# Editing a nanobody against a DUF600 family protein

The target was a DUF600 family protein from Eubacteriales, possibly a single domain of it.

Target sequence: MNLDFQDIFNELLNILPSGWENAIFMAEYTSGSYSMRCYSKESNNNYINVMKMKGISKPQVIKTYKALNDIFQKERMELVESSWYAITLKFDKNGKFSSDFDYNSHEENVLEYLEQWEQKNVL

Starting nanobody: QVQLQESGGGLVQPGGSLRLSCAASGSIFSIINLGWYRQAPGKQRELVAAITFDGSTEYADSVKGRFTISRDNAKNTVYLQMNSLKPEDTAVYYCTADDLRYYRTYWGQGTQVTVSS

Predicted structure:
């Protein structure tokens, strides 16, 4: 595993709102696509998808996700036999950090997978 | 689900021109960004050109002034006009689509462009 988590975190800072305290990021891959989501929380509020926040630049979020895709695909192509299909990152403003990888493809049921992921991690 | 089909690649001499097309089909709506990436053997994929759903464009420095991206929203098709082609432009060219309603990015299977005498 040769992911540069500092570079990943620096990219994510471009889309986190001022005042964020906790964040959850997830990227998921199929054979011909990817999707990503980032949730942010302030104080005791609920997590909110950054794409739905007021004042957010949606073009900047898309640009950030494309930059992250370059980072992730470089790693995924280097791991030919044990490539992961999803990554979940959880972190806070104080630098506490965790990562989780899913090595199973969920392409046939991707919408159900994403709903279950959101229920487990965000809601 | 979105499906992308590239066409228009081929063999061309230096200084020549090609026009790539990519039709997006499937569960398509009008809010989608489109673009082109390329990958030469042994190199990393790089952005060539992109056009947002509102019409803004972006180009790699290496192709500015030579390549032009355009889209036909009625056909959900993106085009890449490539002029003054150089051997360095030889690559597989991949169409990409950003579905902004479902936050998913797709890519096609690619079309080969070869610039050689």
């Amino acid at each position: 595993m040769n992911l540069d988590f500092q570079d990943i975190f620096n990219e994510l800072l471009n889309i986190l709102p001022s005042g964020w305290e906790n964040a959850i990021f997830m990227a998921e891959y199929t054979s011909g696509s990817y999707s990503m989501r980032c949730y942010s929380k302030e104080s005791n509020n609920n997590y909110i998808n950054v794409m739905k926040m007021k004042g957010i630049s949606k073009p900047q979020v898309i640009k950030t996700y494309k930059a992250l895709n370059d980072i992730f695909q470089k790693e995924r192509m280097e791991l030919v036999e044990s490539s992961w299909y999803a990554i979940t990152l959880k972190f806070d403003k104080n630098g506490k950090f965790s990562s989780d990888f899913d090595y199973n493809s969920h392409e046939e049921n991707v919408l159900e997978y994403l709903e279950q992921w959101e229920q487990k991690n965000v809601l | 689900q979105v499906q992308l089909q590239e066409s228009g690649g081929g063999l061309v001499q230096p200084g020549g021109s090609l026009r790539l097309s990519c039709a997006a089909s499937g569960s398509i709506f009008s809010i989608i960004n489109l673009g082109w990436y390329r990958q030469a053997p042994g190199k990393q994929r790089e952005l060539v050109a992109a056009i947002t759903f509102d019409g803004s464009t972006e180009y790699a420095d290496s192709v500015k002034g030579r390549f032009t991206i355009s889209r036909d929203n009625a056909k959900n098709t993106v085009y890449l006009q490539m002029n003054s082609l150089k051997p360095e432009d030889t690559a597989v060219y991949y169409c990409t689509a950003d579905d902004l309603r479902y936050y998913r990015t797709y890519w096609g299977q690619g079309t080969q462009v070869t610039v050689s005498s």

The site comprised a target strand running through S33, Y34, S35 and M36, nearby E28, and helical residues including M51, I62 and K66. All structures were modeled, and all binding outcomes were predicted from them rather than measured.

Edited positions belong to the nanobody, numbered sequentially rather than by an antibody scheme. Its CDR3 loop and framework W107 formed the starting interface. Each mutant was compared with the parent sequence, the best design up to that point.

## R to Y at position 104

R to Y at position 104 was predicted to make a far worse binder. R104 had formed a salt bridge with the target's E28, hydrogen-bonded to S33 and S35, and lain against S33 through S35. Tyrosine lacked the charge for that bridge, and the mutant could not be docked reliably.

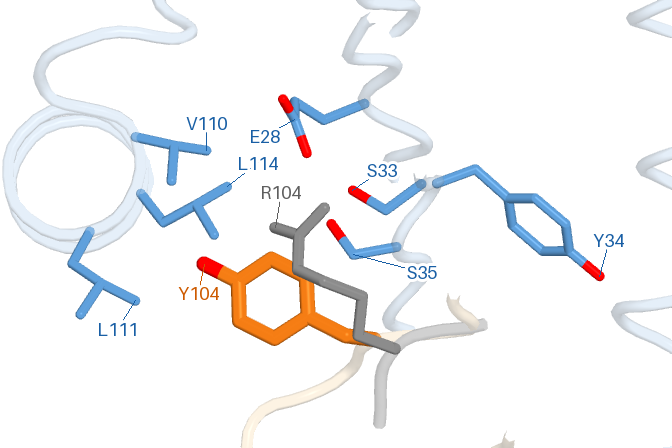
R to Y at position 104 near target E28, S33 and S35, with the old side chain gray, the new one orange and target residues blue. These views use one predicted model apiece and draw its polar contacts as dashes; only those that persist from model to model count as bonds in the text.

## D to S at position 98, Y to G at position 103

With D to S at position 98 and Y to G at position 103, predicted affinity fell steeply. D98 had paired with the target's K66, and Y103 had rested on its M51. The edits removed a charge and a ring together, so the uncertain docking that followed could not be assigned to either.

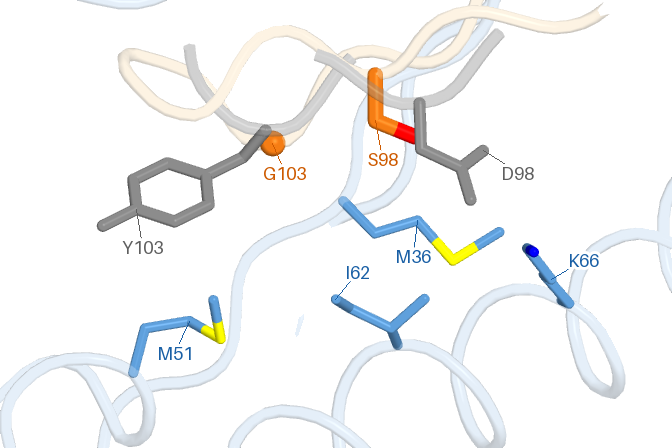
D to S at position 98 and Y to G at position 103, with target M51, I62 and K66.

## R to Q at position 104, T to I at position 105

Under R to Q at position 104 and T to I at position 105, modeled binding went sharply down. No dependable complex emerged. Glutamine could donate hydrogen bonds but offered the target's E28 no charge. The effect of replacing T105, which had lain against the target's Y34, was not separable.

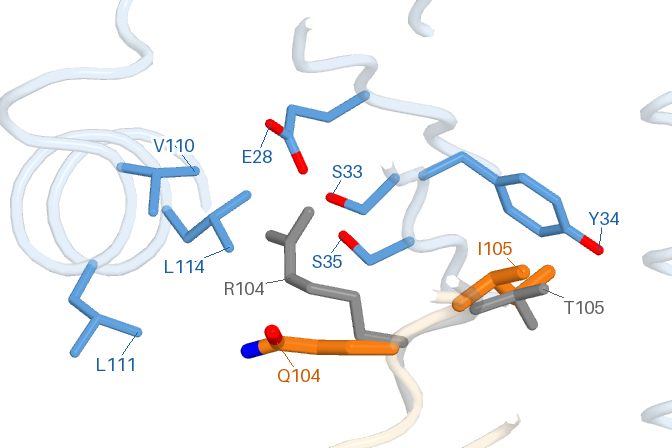
R to Q at position 104 and T to I at position 105, laid onto the parent's pose, with target E28 and Y34.

## Y to H at position 103, R to S at position 104

After Y to H at position 103 and R to S at position 104, the nanobody was expected to bind much more loosely. Its placement became uncertain. Histidine was a more polar partner for the target's M51, and serine had neither arginine's reach nor its charge.

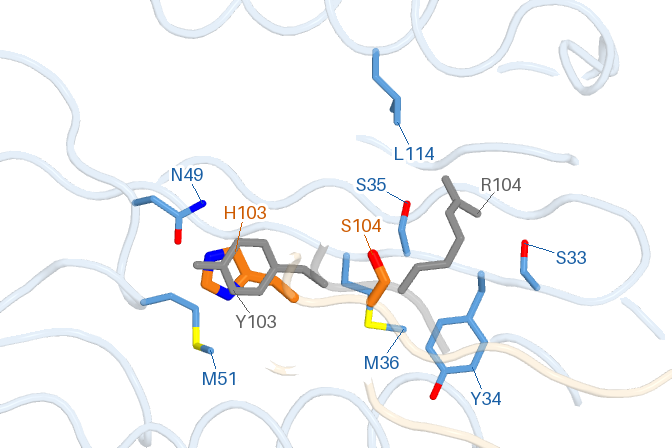
Y to H at position 103 and R to S at position 104, with target S33, S35 and M51.

## F to T at position 53

For F to T at position 53, the predicted verdict was neutral. Neither residue at this CDR2 position touched the target consistently, so the ring appeared dispensable. The edit was not carried forward here.

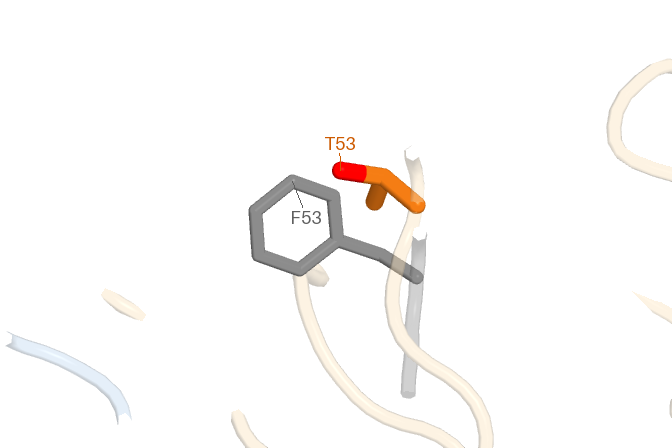
F to T at position 53, with no target residue close enough to draw.

## L to A at position 100, R to Y at position 104

Making L to A at position 100 and R to Y at position 104 greatly lowered expected binding. No convincing arrangement was found. Alanine shortened a side chain that had leaned on the target's I62, but tyrosine at 104 had already been very costly alone.

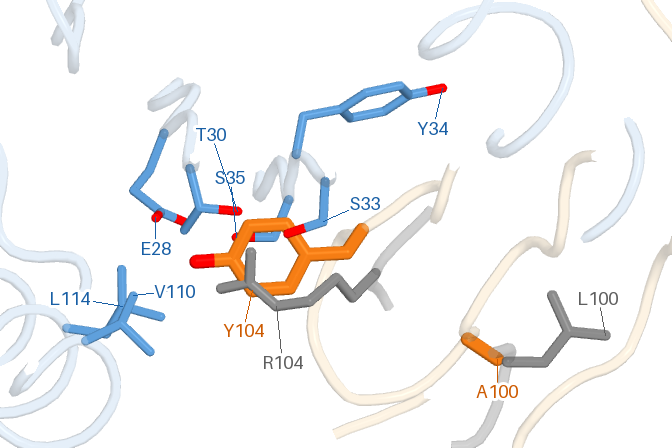
L to A at position 100 and R to Y at position 104, laid onto the parent's pose, with target E28, S33 and S35.

## Y to D at position 103, R to K at position 104

Y to D at position 103 with R to K at position 104 was predicted to give a much weaker binder. The docking was unresolved. Lysine kept the charge but not arginine's broad hydrogen-bonding head, while aspartate put a charge where a ring had met the target's M51. Either could have been responsible.

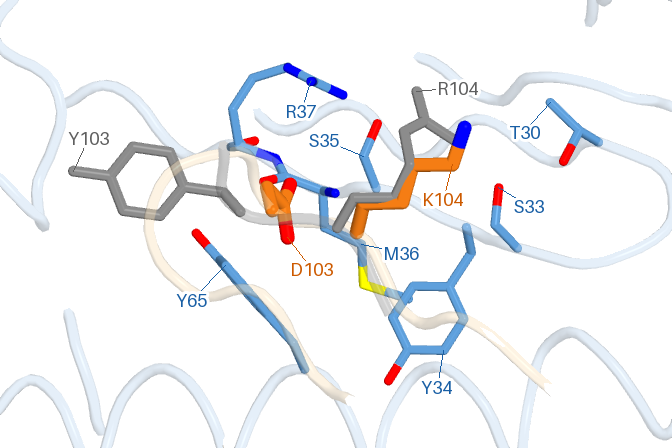
Y to D at position 103 and R to K at position 104, laid onto the parent's pose, with target S35, M36 and Y65.

## R to S at position 104

With R to S at position 104 alone, predicted affinity dropped heavily. The model settled on no trustworthy position. Both a small polar residue and a large aromatic one had now fallen short alone, suggesting that arginine's bonds to the target's E28, S33 and S35 anchored the loop.

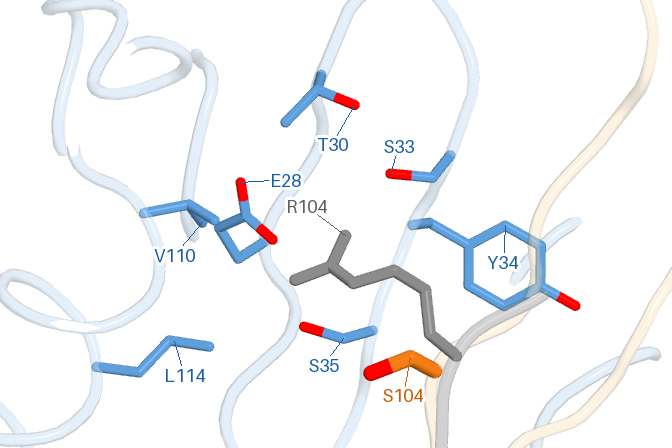
R to S at position 104, with target E28, S33 and S35.

## R to T at position 104, Y to F at position 106

Under R to T at position 104 and Y to F at position 106, computed binding went far down. The complex was poorly defined. Phenylalanine kept the ring that had covered the target's S33, making the lost arginine the likelier cause.

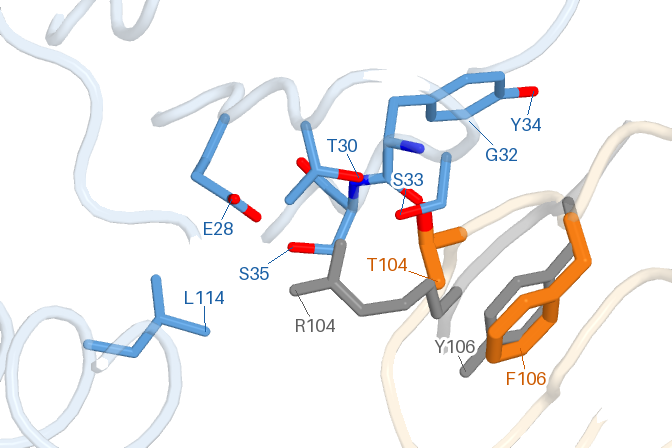
R to T at position 104 and Y to F at position 106, laid onto the parent's pose, with target E28, G32 and S33.

## R to I at position 104, Y to H at position 106

After R to I at position 104 and Y to H at position 106, the nanobody was expected to hold on far less tightly. It had no clear binding mode. Isoleucine could make none of arginine's side-chain bonds, which probably masked any effect of histidine near the target's S33.

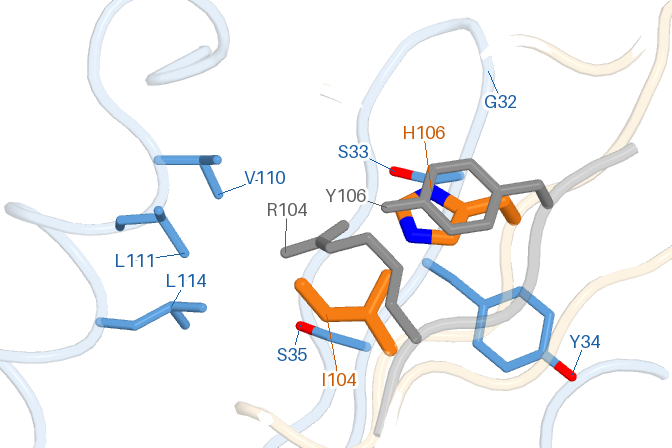
R to I at position 104 and Y to H at position 106, with target G32, S33 and S35.

## Y to T at position 106

For Y to T at position 106, the predicted verdict was a loss. Threonine still sat against the target's S33, so contact alone did not explain it. The broader tyrosine may have covered that surface better.

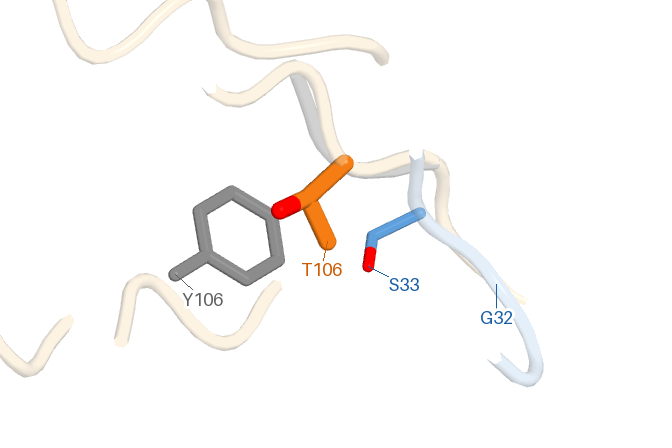
Y to T at position 106, with target G32 and S33.

## I to T at position 28, Y to F at position 103

Making I to T at position 28 and Y to F at position 103 raised expected binding. Position 28, in CDR1, made no lasting contact before or after. F103 rested on the target's M51 as tyrosine had, and shedding the hydroxyl may have suited that nonpolar neighbor, though neither edit was tested alone. Both entered the parent sequence.

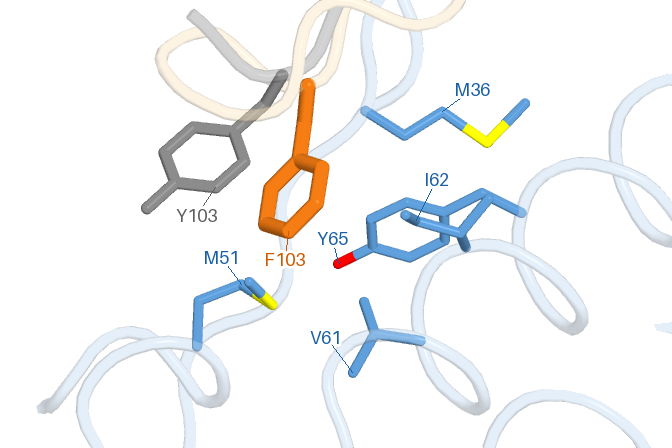
Y to F at position 103, with target M51, I62 and Y65.

## T to V at position 105

T to V at position 105 was predicted to make a better binder. Valine preserved both the backbone hydrogen bond and the packing with the target's Y34, which the binder's F103 now also touched. Trading a hydroxyl for a methyl plausibly suited the aromatic ring while keeping a branched shape that favors strands. The edit was carried forward.

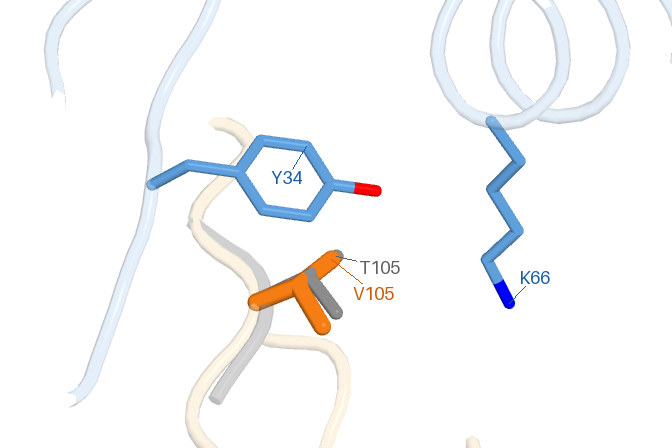
T to V at position 105, with target Y34 and K66.

## N to K at position 33, F to Y at position 103

With N to K at position 33 and F to Y at position 103, predicted affinity declined. The binder's N33 had only grazed the target's K66, and lysine brought a like charge close to it. In this comparison, F103 lay against the target's Y34, I62 and Y65 with a backbone bond to M36, whereas tyrosine rested on M51. Repulsion, the altered packing or both could have mattered.

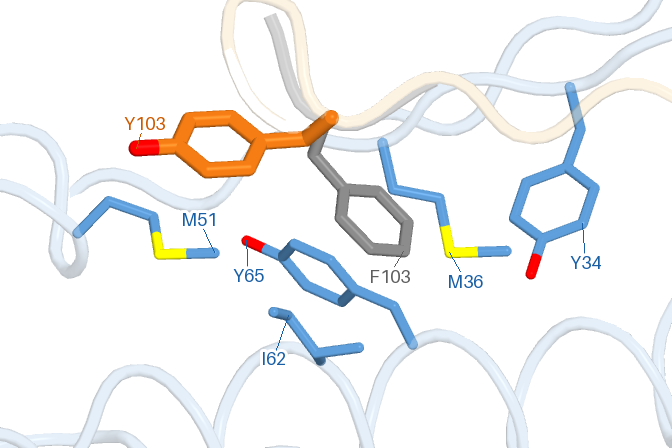
F to Y at position 103, with target Y34, M36, M51, I62 and Y65.

## F to Y at position 103, Y to L at position 106

Under F to Y at position 103 and Y to L at position 106, modeled binding went down markedly. Y103 kept the backbone bond to the target's M36 and contact with I62 and Y65, but exchanged Y34 for M51. L106 still met the target's S33. Such modest changes did not explain so large a drop, though losing the ring at 106 had hurt before.

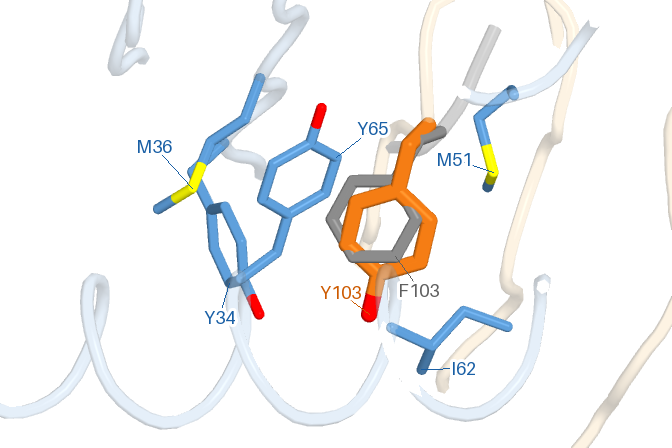
F to Y at position 103, with target Y34, M51, I62 and Y65.

## F to S at position 29, F to T at position 53

After F to S at position 29 and F to T at position 53, the nanobody was predicted to bind tighter. Neither position engaged the target steadily before or after. Elsewhere, the binder's Y102 gained contact with the target's L111, while F103 left Y34, so the effect may have been indirect. The edit at 53 had been neutral in an earlier parent, which hinted at position 29 without isolating it. Both edits were kept.

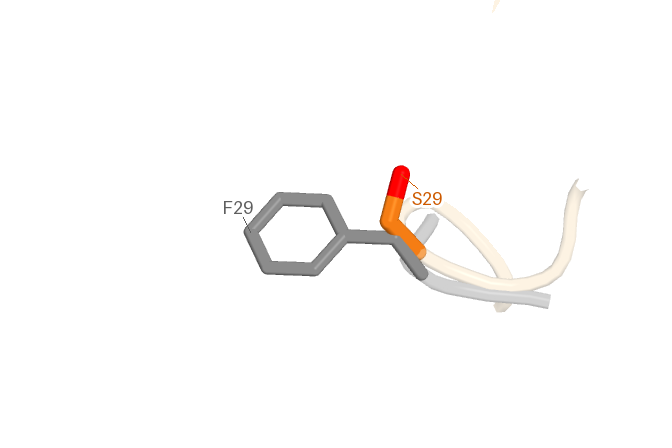
F to S at position 29, with no target residue close enough to draw.

## Y to L at position 102, R to Y at position 104

For Y to L at position 102 and R to Y at position 104, the predicted verdict was a large loss. Y102 had made a backbone hydrogen bond to the target's R37 and rested on L111, whereas leucine only brushed M36. Y104 lay against the target's S35 and L114 without arginine's salt bridge or hydrogen bonds. Added packing by the binder's L100 and F103, which itself left the target's M51, evidently did not compensate.

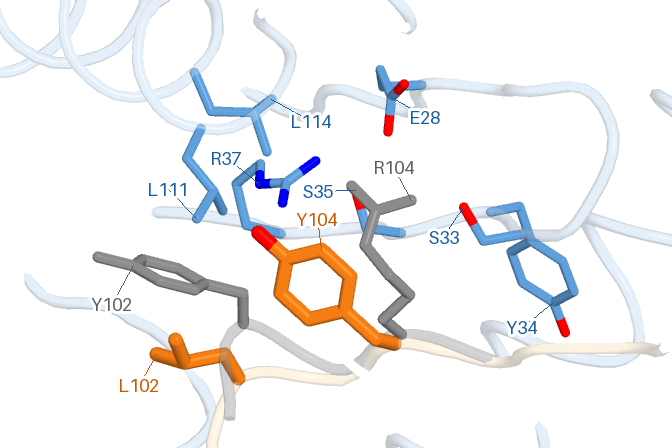
Y to L at position 102 and R to Y at position 104, with target E28, S35, R37, L111 and L114.

## F to Y at position 103, R to Y at position 104

Making F to Y at position 103 and R to Y at position 104 cut expected binding severely. Position 103 kept its contacts, and the binder's Y102 traded the target's L111 for a hydrogen bond to E118. Y104 again met the target's S35 and L114, suggesting that packing could not replace arginine's polar bonds.

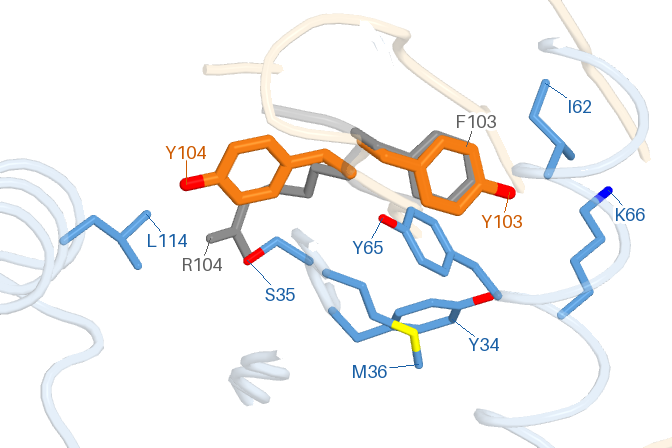
F to Y at position 103 and R to Y at position 104, with target S35, I62, Y65 and L114.

## Y to K at position 102, Y to E at position 106

Y to K at position 102 with Y to E at position 106 was predicted to make a far poorer binder. It could not be placed with confidence. Charged chains replaced the rings that had met the target's L111 and S33, and lysine may also have been repelled by its R37.

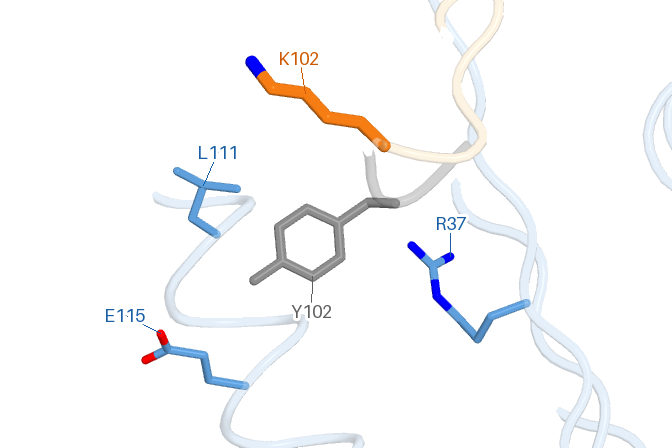
Y to K at position 102, with target R37, L111 and E115.

## What the target wanted from a binder

The best design carried I to T at position 28, F to S at position 29, F to T at position 53, Y to F at position 103 and T to V at position 105. It was predicted to bind far better than the start, through a confidently modeled interface.

Final nanobody: QVQLQESGGGLVQPGGSLRLSCAASGSTSSIINLGWYRQAPGKQRELVAAITTDGSTEYADSVKGRFTISRDNAKNTVYLQMNSLKPEDTAVYYCTADDLRYFRVYWGQGTQVTVSS

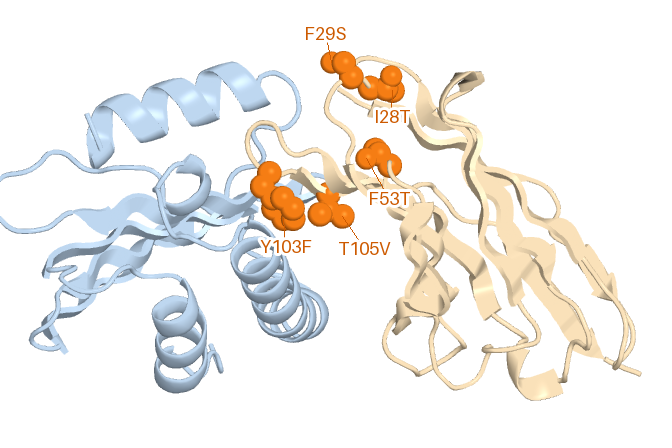
The final complex, with the target pale blue, the binder pale orange and side chains that differ from the start as orange spheres.

The predictions favored a binder running alongside the target's strand, with backbone hydrogen bonds from F103, V105 and W107 to the target's M36, Y34 and G32. Above all they favored arginine at 104, facing the target's E28, S33 and S35. Every mutant lacking it fared far worse.

Around that anchor, they favored nonpolar side chains: valine at 105 against the target's Y34 and, less cleanly isolated, phenylalanine at 103 against its M51, I62 and Y65. Tyrosine at 106 was preferred over the target's S33. The best design also retained Y102 against the target's L111 and D98 paired with its K66, though neither was edited alone.

Small polar residues at 28, 29 and 53 accompanied predicted gains without steady contact. The predictions argued against replacing R104 or removing the ring at 106 and, more tentatively, against charges at the aromatic positions or a positive charge near the target's K66.